# Mutating a minibinder against a DUF3303 protein

The target is the DUF3303 domain-containing protein from Geodermatophilus obscurus.

Target sequence: MEYVALLKFRPSLSPQERDAALMRRASWRYPDGVEVATEYWPLSAEYQVVTAVSADSFAPIMEIVFEWNDVFDISVFPAVSAEEGLRVGPEVFGRLPRMQQPAG

Starting binder: SEEELEAAEAQLIIRKLRWEIYERLDGFDTEKQIEFQKQLRYLQDQLPDNPSAEDRIAFLQQLKAVADRLAAQ

Folding the sequences together gives this model.
């Protein structure tokens, strides 16, 4: 299963606490069983980390959340890649000729 | 000291609650994962800044109840 995570600093963090959290990232590693497709740190007031990851189970994804939810509000979404979405989407959303065939 | 014993006991309770939650999460389908994360965010928004061990235990107890409910569906 693939996931997208959006991390936003909790409002109570001071600038010094935010800097410390970002430095803490330097020594932290993702849990075993998590594959990281990408991780970006947007230059934004809205989100400070955006990551796309995959894992065979939900538990290691929640390990990330429990480890970092002291400093971030974290939203995690099950997701599909664009390649997979395009493969499945046309069949589901009725844009292919096969989707227009009479129900038999 | 009594304070040190209370802190150690609280950490054991926190570890136990996390283990119990992880056991429930194994096997959640996409719908249950989405609902669990919605409830997690709702409960986390109610935590005070710099939560005490008691606040963290109460949060995890409520979150475990969510995990148990979803696992029973």
């Amino acid at each position: 299963m693939e996931y997208v995570a959006l991390l936003k600093f909790r409002p109570s963090l001071s600038p010094q606490e935010r800097d410390a959290a970002l430095m803490r990232r330097a020594s932290w590693r993702y849990p075993d069983g998590v594959e990281v497709a990408t991780e970006y740190w947007p230059l934004s007031a809205e989100y400070q980390v955006v990551t796309a990851v995959s894992a065979d189970s939900f538990a290691p994804i929640m390990e990330i959340v429990f480890e970092w939810n002291d400093v971030f509000d974290i939203s995690v979404f099950p997701a599909v890649s664009a390649e997979e979405g395009l493969r499945v989407g046309p069949e589901v959303f009725g844009r292919l000729p096969r989707m227009q065939q009479p129900a038999g | 000291s009594e304070e040190e014993l209370e802190a150690a006991e609280a950490q054991l309770i926190i570890r136990k609650l996390r283990w119990e939650i992880y056991e429930r999460l194994d096997g959640f389908d996409t719908e249950k994962q989405i609902e669990f994360q919605k409830q997690l965010r709702y409960l986390q928004d109610q935590l005070p800044d710099n939560p005490s061990a008691e606040d963290r235990i109460a949060f995890l107890q409520q979150l475990k109840a969510v995990a148990d409910r979803l696992a029973a569906q």

Every structure here, and every gain, loss or tie, is computed rather than measured.

## Helix 3 and helix 2

Problem: What does A53G, in the binder's helix 3, do?

Solution: The variant scores level with the start, which remains the running best. Neither Ala53 nor glycine keeps steady contact with the target.

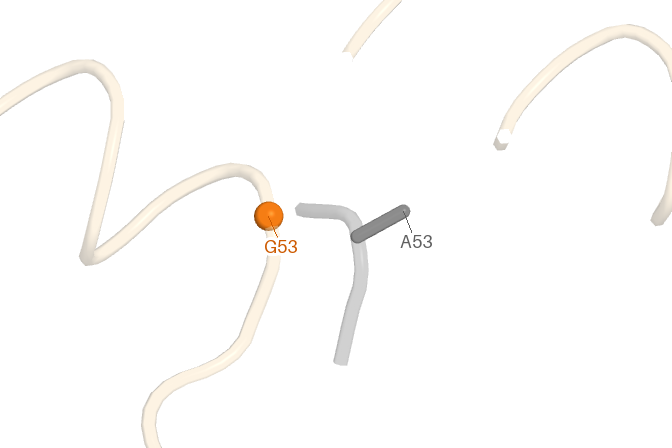
A53G, with the old side chain gray and the new orange; target residues, blue in close-ups, are too distant to appear. Each close-up shows one of several predicted models, with close polar atoms joined by dashes; the text counts only contacts that most of the models share.

Problem: How does I34F, in helix 2, fare?

Solution: Predicted binding is about unchanged, and Ile34 stays. Phenylalanine gives up isoleucine's contact with target Pro78, and binder Gln33 stops resting against target Tyr3, apparently at little cost.

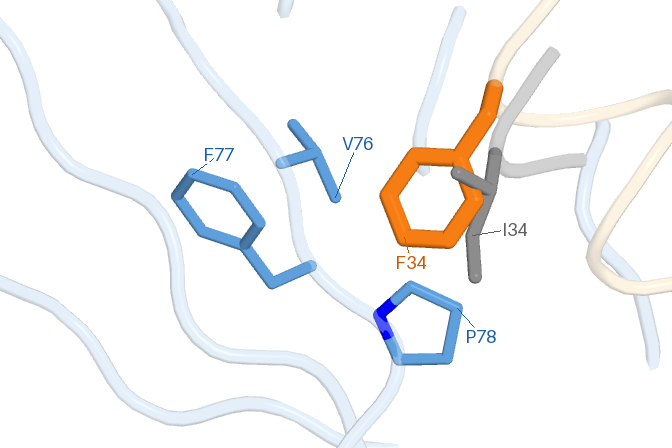
I34F beside target Val76, Phe77 and Pro78.

## Around target Phe58, Val65 and Phe66

Problem: What follows from R18L+L40Q, in helices 1 and 2?

Solution: This variant scores below the running best and is dropped. Binder Arg18 lay against target Phe66, and Leu40 against target Val65. Polar glutamine may suit that greasy surface poorly, but the variant has no reliable placement, and neither mutation is isolated.

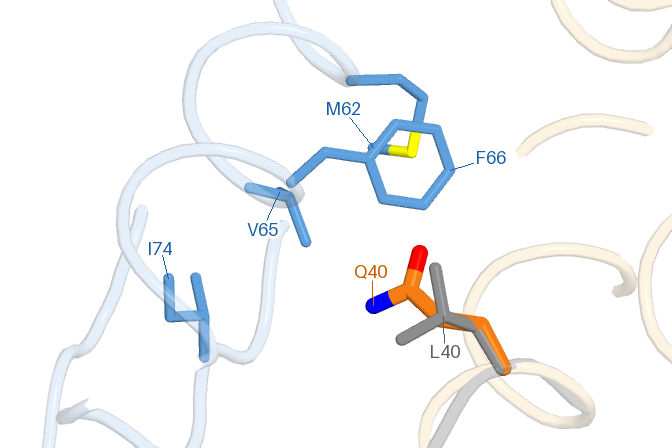
L40Q, overlaid on the earlier pose, with target Met62, Val65, Phe66 and Ile74.

Problem: How does F28Q+L63Y, in a loop and helix 3, compare?

Solution: It is expected to be a weaker binder and is set aside. Binder Phe28 met target Phe58, and Leu63 met target Phe66. Disturbing either hydrophobic pairing could hurt, though the new binding arrangement is too uncertain to tell.

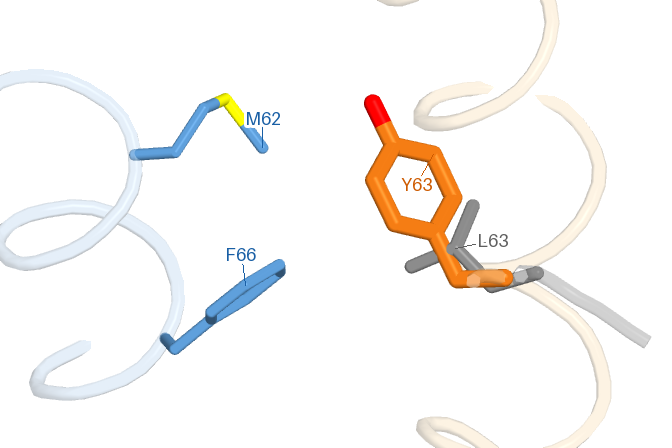
L63Y near target Met62 and Phe66.

Problem: And I21V+L40K, in helices 1 and 2?

Solution: The pair is predicted to bind worse, so the start stands. Valine shortens the binder side chain touching target Phe66, while lysine brings charge to the one touching target Val65. Without a trustworthy pose, both remain possible causes.

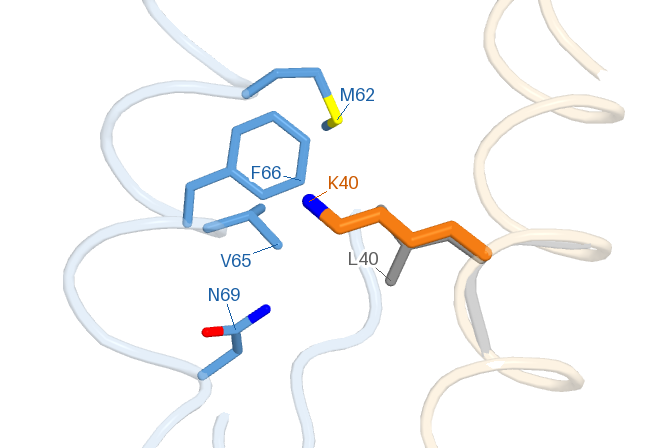
L40K, overlaid on the earlier pose, with target Met62, Val65, Phe66 and Asn69.

Problem: What happens with L25I, in helix 1?

Solution: It scores above the start and becomes the running best. Isoleucine keeps leucine's contacts with target Phe58 and Met62 and adds Ala59, so its earlier branch point probably fits this patch better. Binder Asp26 gains a hydrogen bond to target Ser57, while binder Gln37 loses one to the backbone of target Val76.

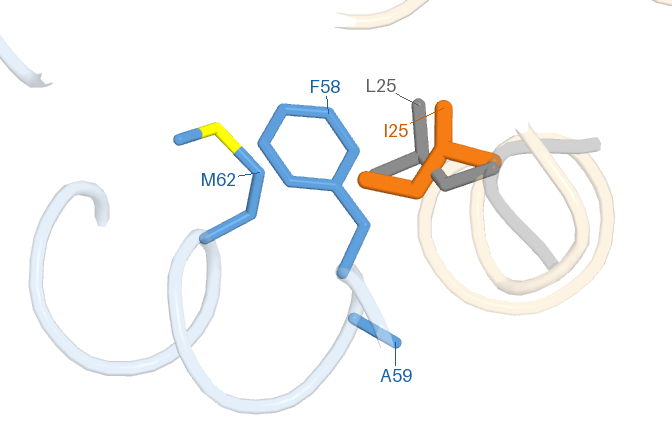
L25I with target Phe58, Ala59 and Met62.

## Helix 2 along the target's strands

Problem: What is the effect of Q44M?

Solution: Predicted binding worsens, and Gln44 is retained. Glutamine only grazed target Arg10, Asn69, Phe72 and Asp73; methionine settles against Asn69. These mostly polar surroundings may favor an amide, though the contacts do not establish why.

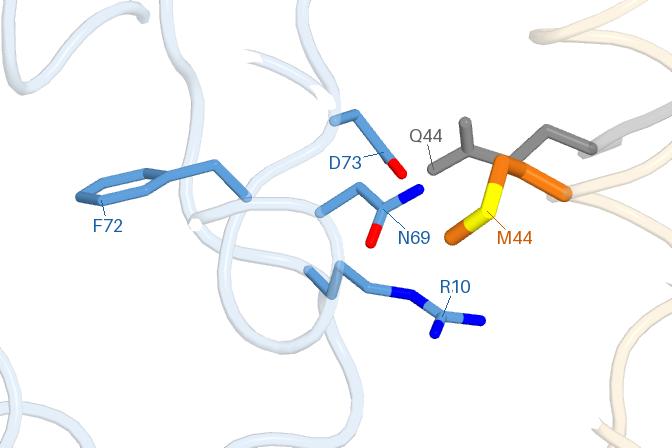
Q44M among target Arg10, Asn69, Phe72 and Asp73.

Problem: Where does Q37L rank?

Solution: It is predicted to bind far better and takes over as the running best. Glutamine touched target Phe58, Met62 and Val76; leucine touches Phe58, Val76 and Pro78. Removing an amide with no remaining hydrogen bond to the target from this hydrophobic pocket plausibly explains the gain.

Binder Leu40 now meets target Met62, and binder Arg41 and Gln44 hydrogen-bond to the backbone of target Ile74. Binder Asp49 no longer leans on target Ser12.

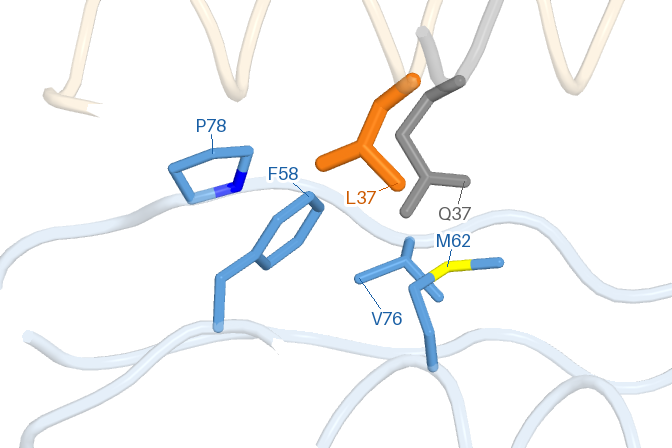
Q37L with target Phe58, Met62, Val76 and Pro78.

## The target's helix and neighboring strands

Problem: What comes of R18L+Y22E, both in helix 1?

Solution: The variant scores far below the running best and is discarded. Binder Arg18 touched target Phe66 and hydrogen-bonded to its backbone, while Tyr22 covered target Ala59, Met62, Glu63 and Phe66. Leucine cannot make that bond, and glutamate replaces a broad ring with a charge that Glu63 might repel. No dependable pose emerges, and the mutations' effects cannot be separated.

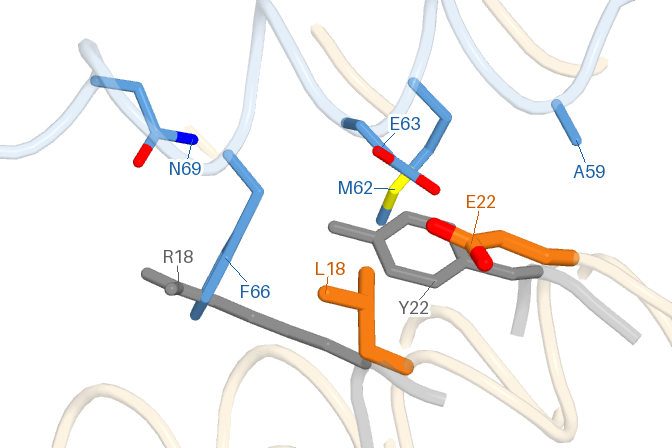
R18L+Y22E facing target Ala59, Met62, Glu63, Phe66 and Asn69.

Problem: How does helix 2 respond to L37F+Q44Y?

Solution: A much weaker binder is expected, and neither mutation is kept. Phe37 adds target Tyr3, Ile61 and Met62 to leucine's partners. Tyr44 touches target Asn69 and trades the Ile74 backbone hydrogen bond for bonds to the Asn69 and Phe72 backbones.

However, binder Ile25 loses target Ala59, and binder Asp26 loses its bonds to target Ser57 and Ala59. One or both rings may lever helix 1 away.

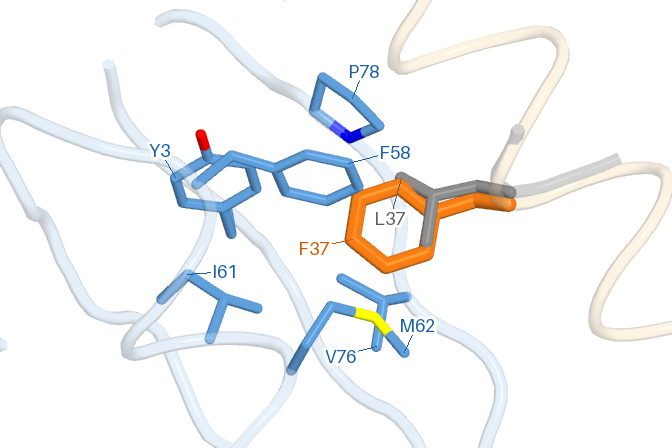
L37F amid target Tyr3, Phe58, Ile61, Met62, Val76 and Pro78.

Problem: What does L40I do?

Solution: It scores below the running best, so Leu40 stays. Both residues touch target Met62. Binder Arg41 and Asp49 gain contact with target Ser75 and Ser12 respectively, but the Arg41 salt bridge to target Asp73 disappears, as do hydrogen bonds from binder Gln44 to target Ile74 and from Asp49 to Ser12. Isoleucine's branching may shift the helix.

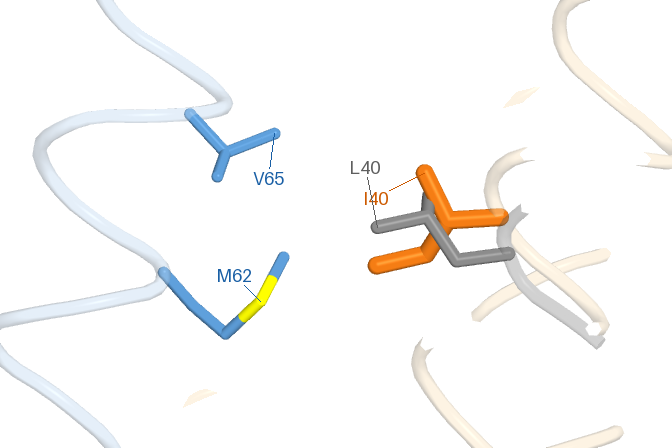
L40I beside target Met62 and Val65.

## Around target Ser57 and Phe58

Problem: How does D26A, in helix 1, fare?

Solution: Expected binding is similar, and Asp26 remains. Aspartate touched target Ala59 and hydrogen-bonded to its backbone and to target Ser57. Alanine bonds only to Ser57, through its own backbone. New contacts from binder Asp49 to target Pro11 and Ser12 may compensate.

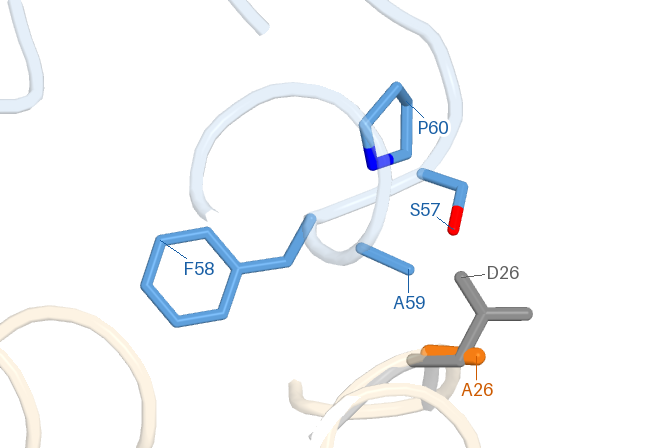
D26A near target Ser57, Phe58, Ala59 and Pro60.

Problem: What about L37V?

Solution: The variant scores about even with the running best, which keeps Leu37. Valine reaches the same target residues, Phe58, Val76 and Pro78, suggesting that a compact hydrocarbon side chain suffices.

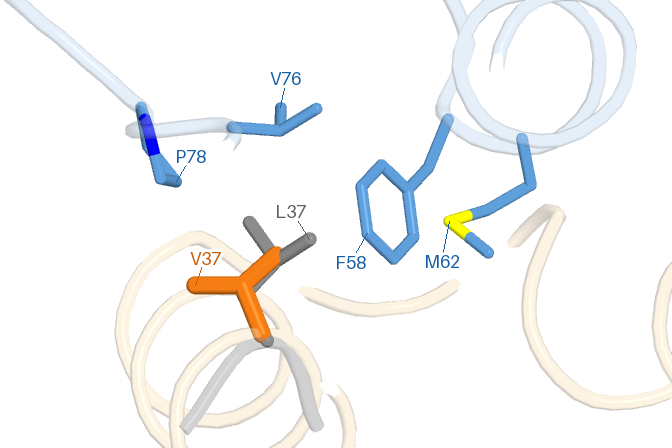
L37V with target Phe58, Met62, Val76 and Pro78.

Problem: What results from F28S, in the loop after helix 1?

Solution: It is predicted to bind worse and is not adopted. Phenylalanine lay against target Phe58, whereas small, polar serine makes no lasting contact. The ring may contribute hydrophobic cover or support the loop.

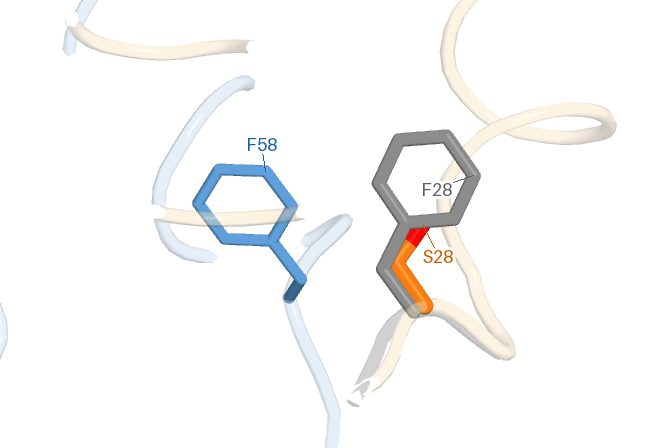
F28S beside target Phe58.

## Helix 2 and the following loop

Problem: How does the loop mutation P48R compare?

Solution: Predicted binding holds steady, and Pro48 stays. Proline merely brushed target Arg10, and arginine finds no consistent partner, so little appears to be at stake.

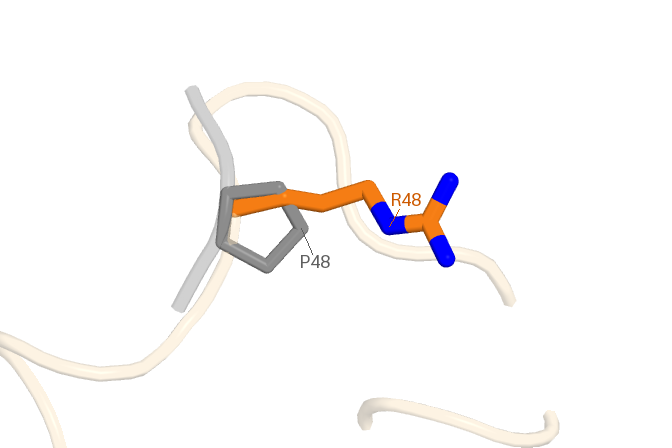
P48R, with no target residue near enough to draw.

Problem: What does K38R+L40Y do in helix 2?

Solution: It is expected to be a stronger binder and becomes the running best. Neither residue at position 38 steadily touches the target. Tyr40 keeps leucine's contact with target Met62, adds Val65 and hydrogen-bonds to Asn69. A ring with a polar tip seems suited to this boundary, although neither mutation is tested alone.

Binder Asp49 gains a backbone hydrogen bond to target Arg10. Binder Phe28 leaves target Phe58, and binder Arg41 loses its links to target Asp73 and Ser75.

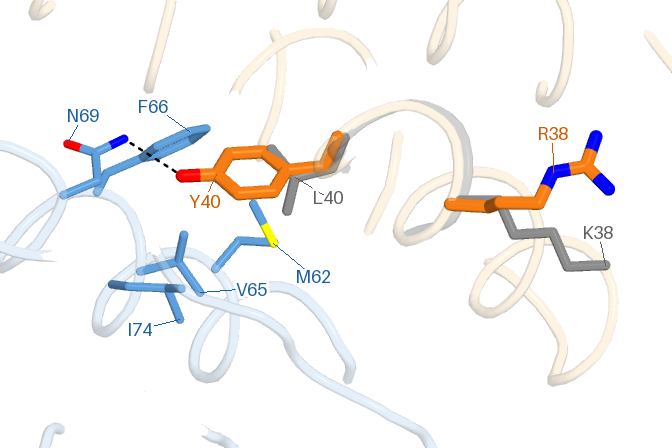
K38R+L40Y with target Met62, Val65, Phe66, Asn69 and Ile74.

## The whole interface

The best design carries L25I+Q37L+K38R+L40Y. It scores far above the start, and its modelled interface is confident.

Final binder: SEEELEAAEAQLIIRKLRWEIYERIDGFDTEKQIEFLRQYRYLQDQLPDNPSAEDRIAFLQQLKAVADRLAAQ

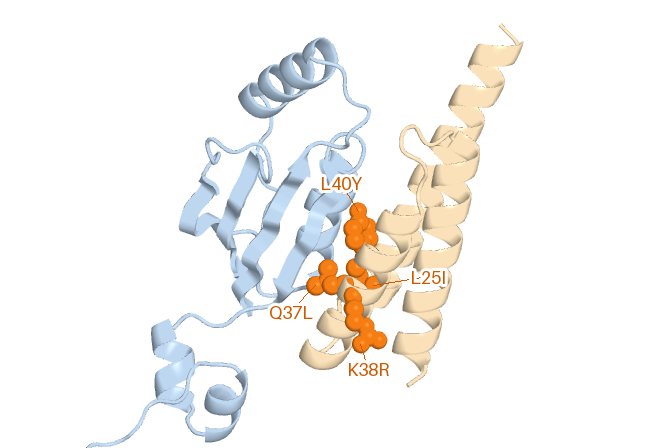
The final complex, target pale blue and binder pale orange, with mutated side chains as orange spheres.

The predictions favor hydrophobic cover over target Phe58, Met62 and Phe66. On the binder, they favor leucine or valine at 37 against target Phe58, Val76 and Pro78, isoleucine at 25, and, alongside Arg38, tyrosine at 40 reaching target Asn69.

Binder Arg18, Ile21, Tyr22, Leu60 and Leu63 surround target Phe66, and binder Gln33 and Phe36 flank target Phe58, though none is tested singly. At the polar edge, the predictions favor Gln44, which bonds to the target's backbone. Positions 26, 34, 48 and 53 tolerate the mutations tried.

The predictions argue against glutamine at 37, serine at 28, isoleucine at 40 and methionine at 44. Glutamine or lysine at 40, glutamate at 22 and aromatic rings at 37 and 44 also look unfavorable, but only on evidence from paired mutations.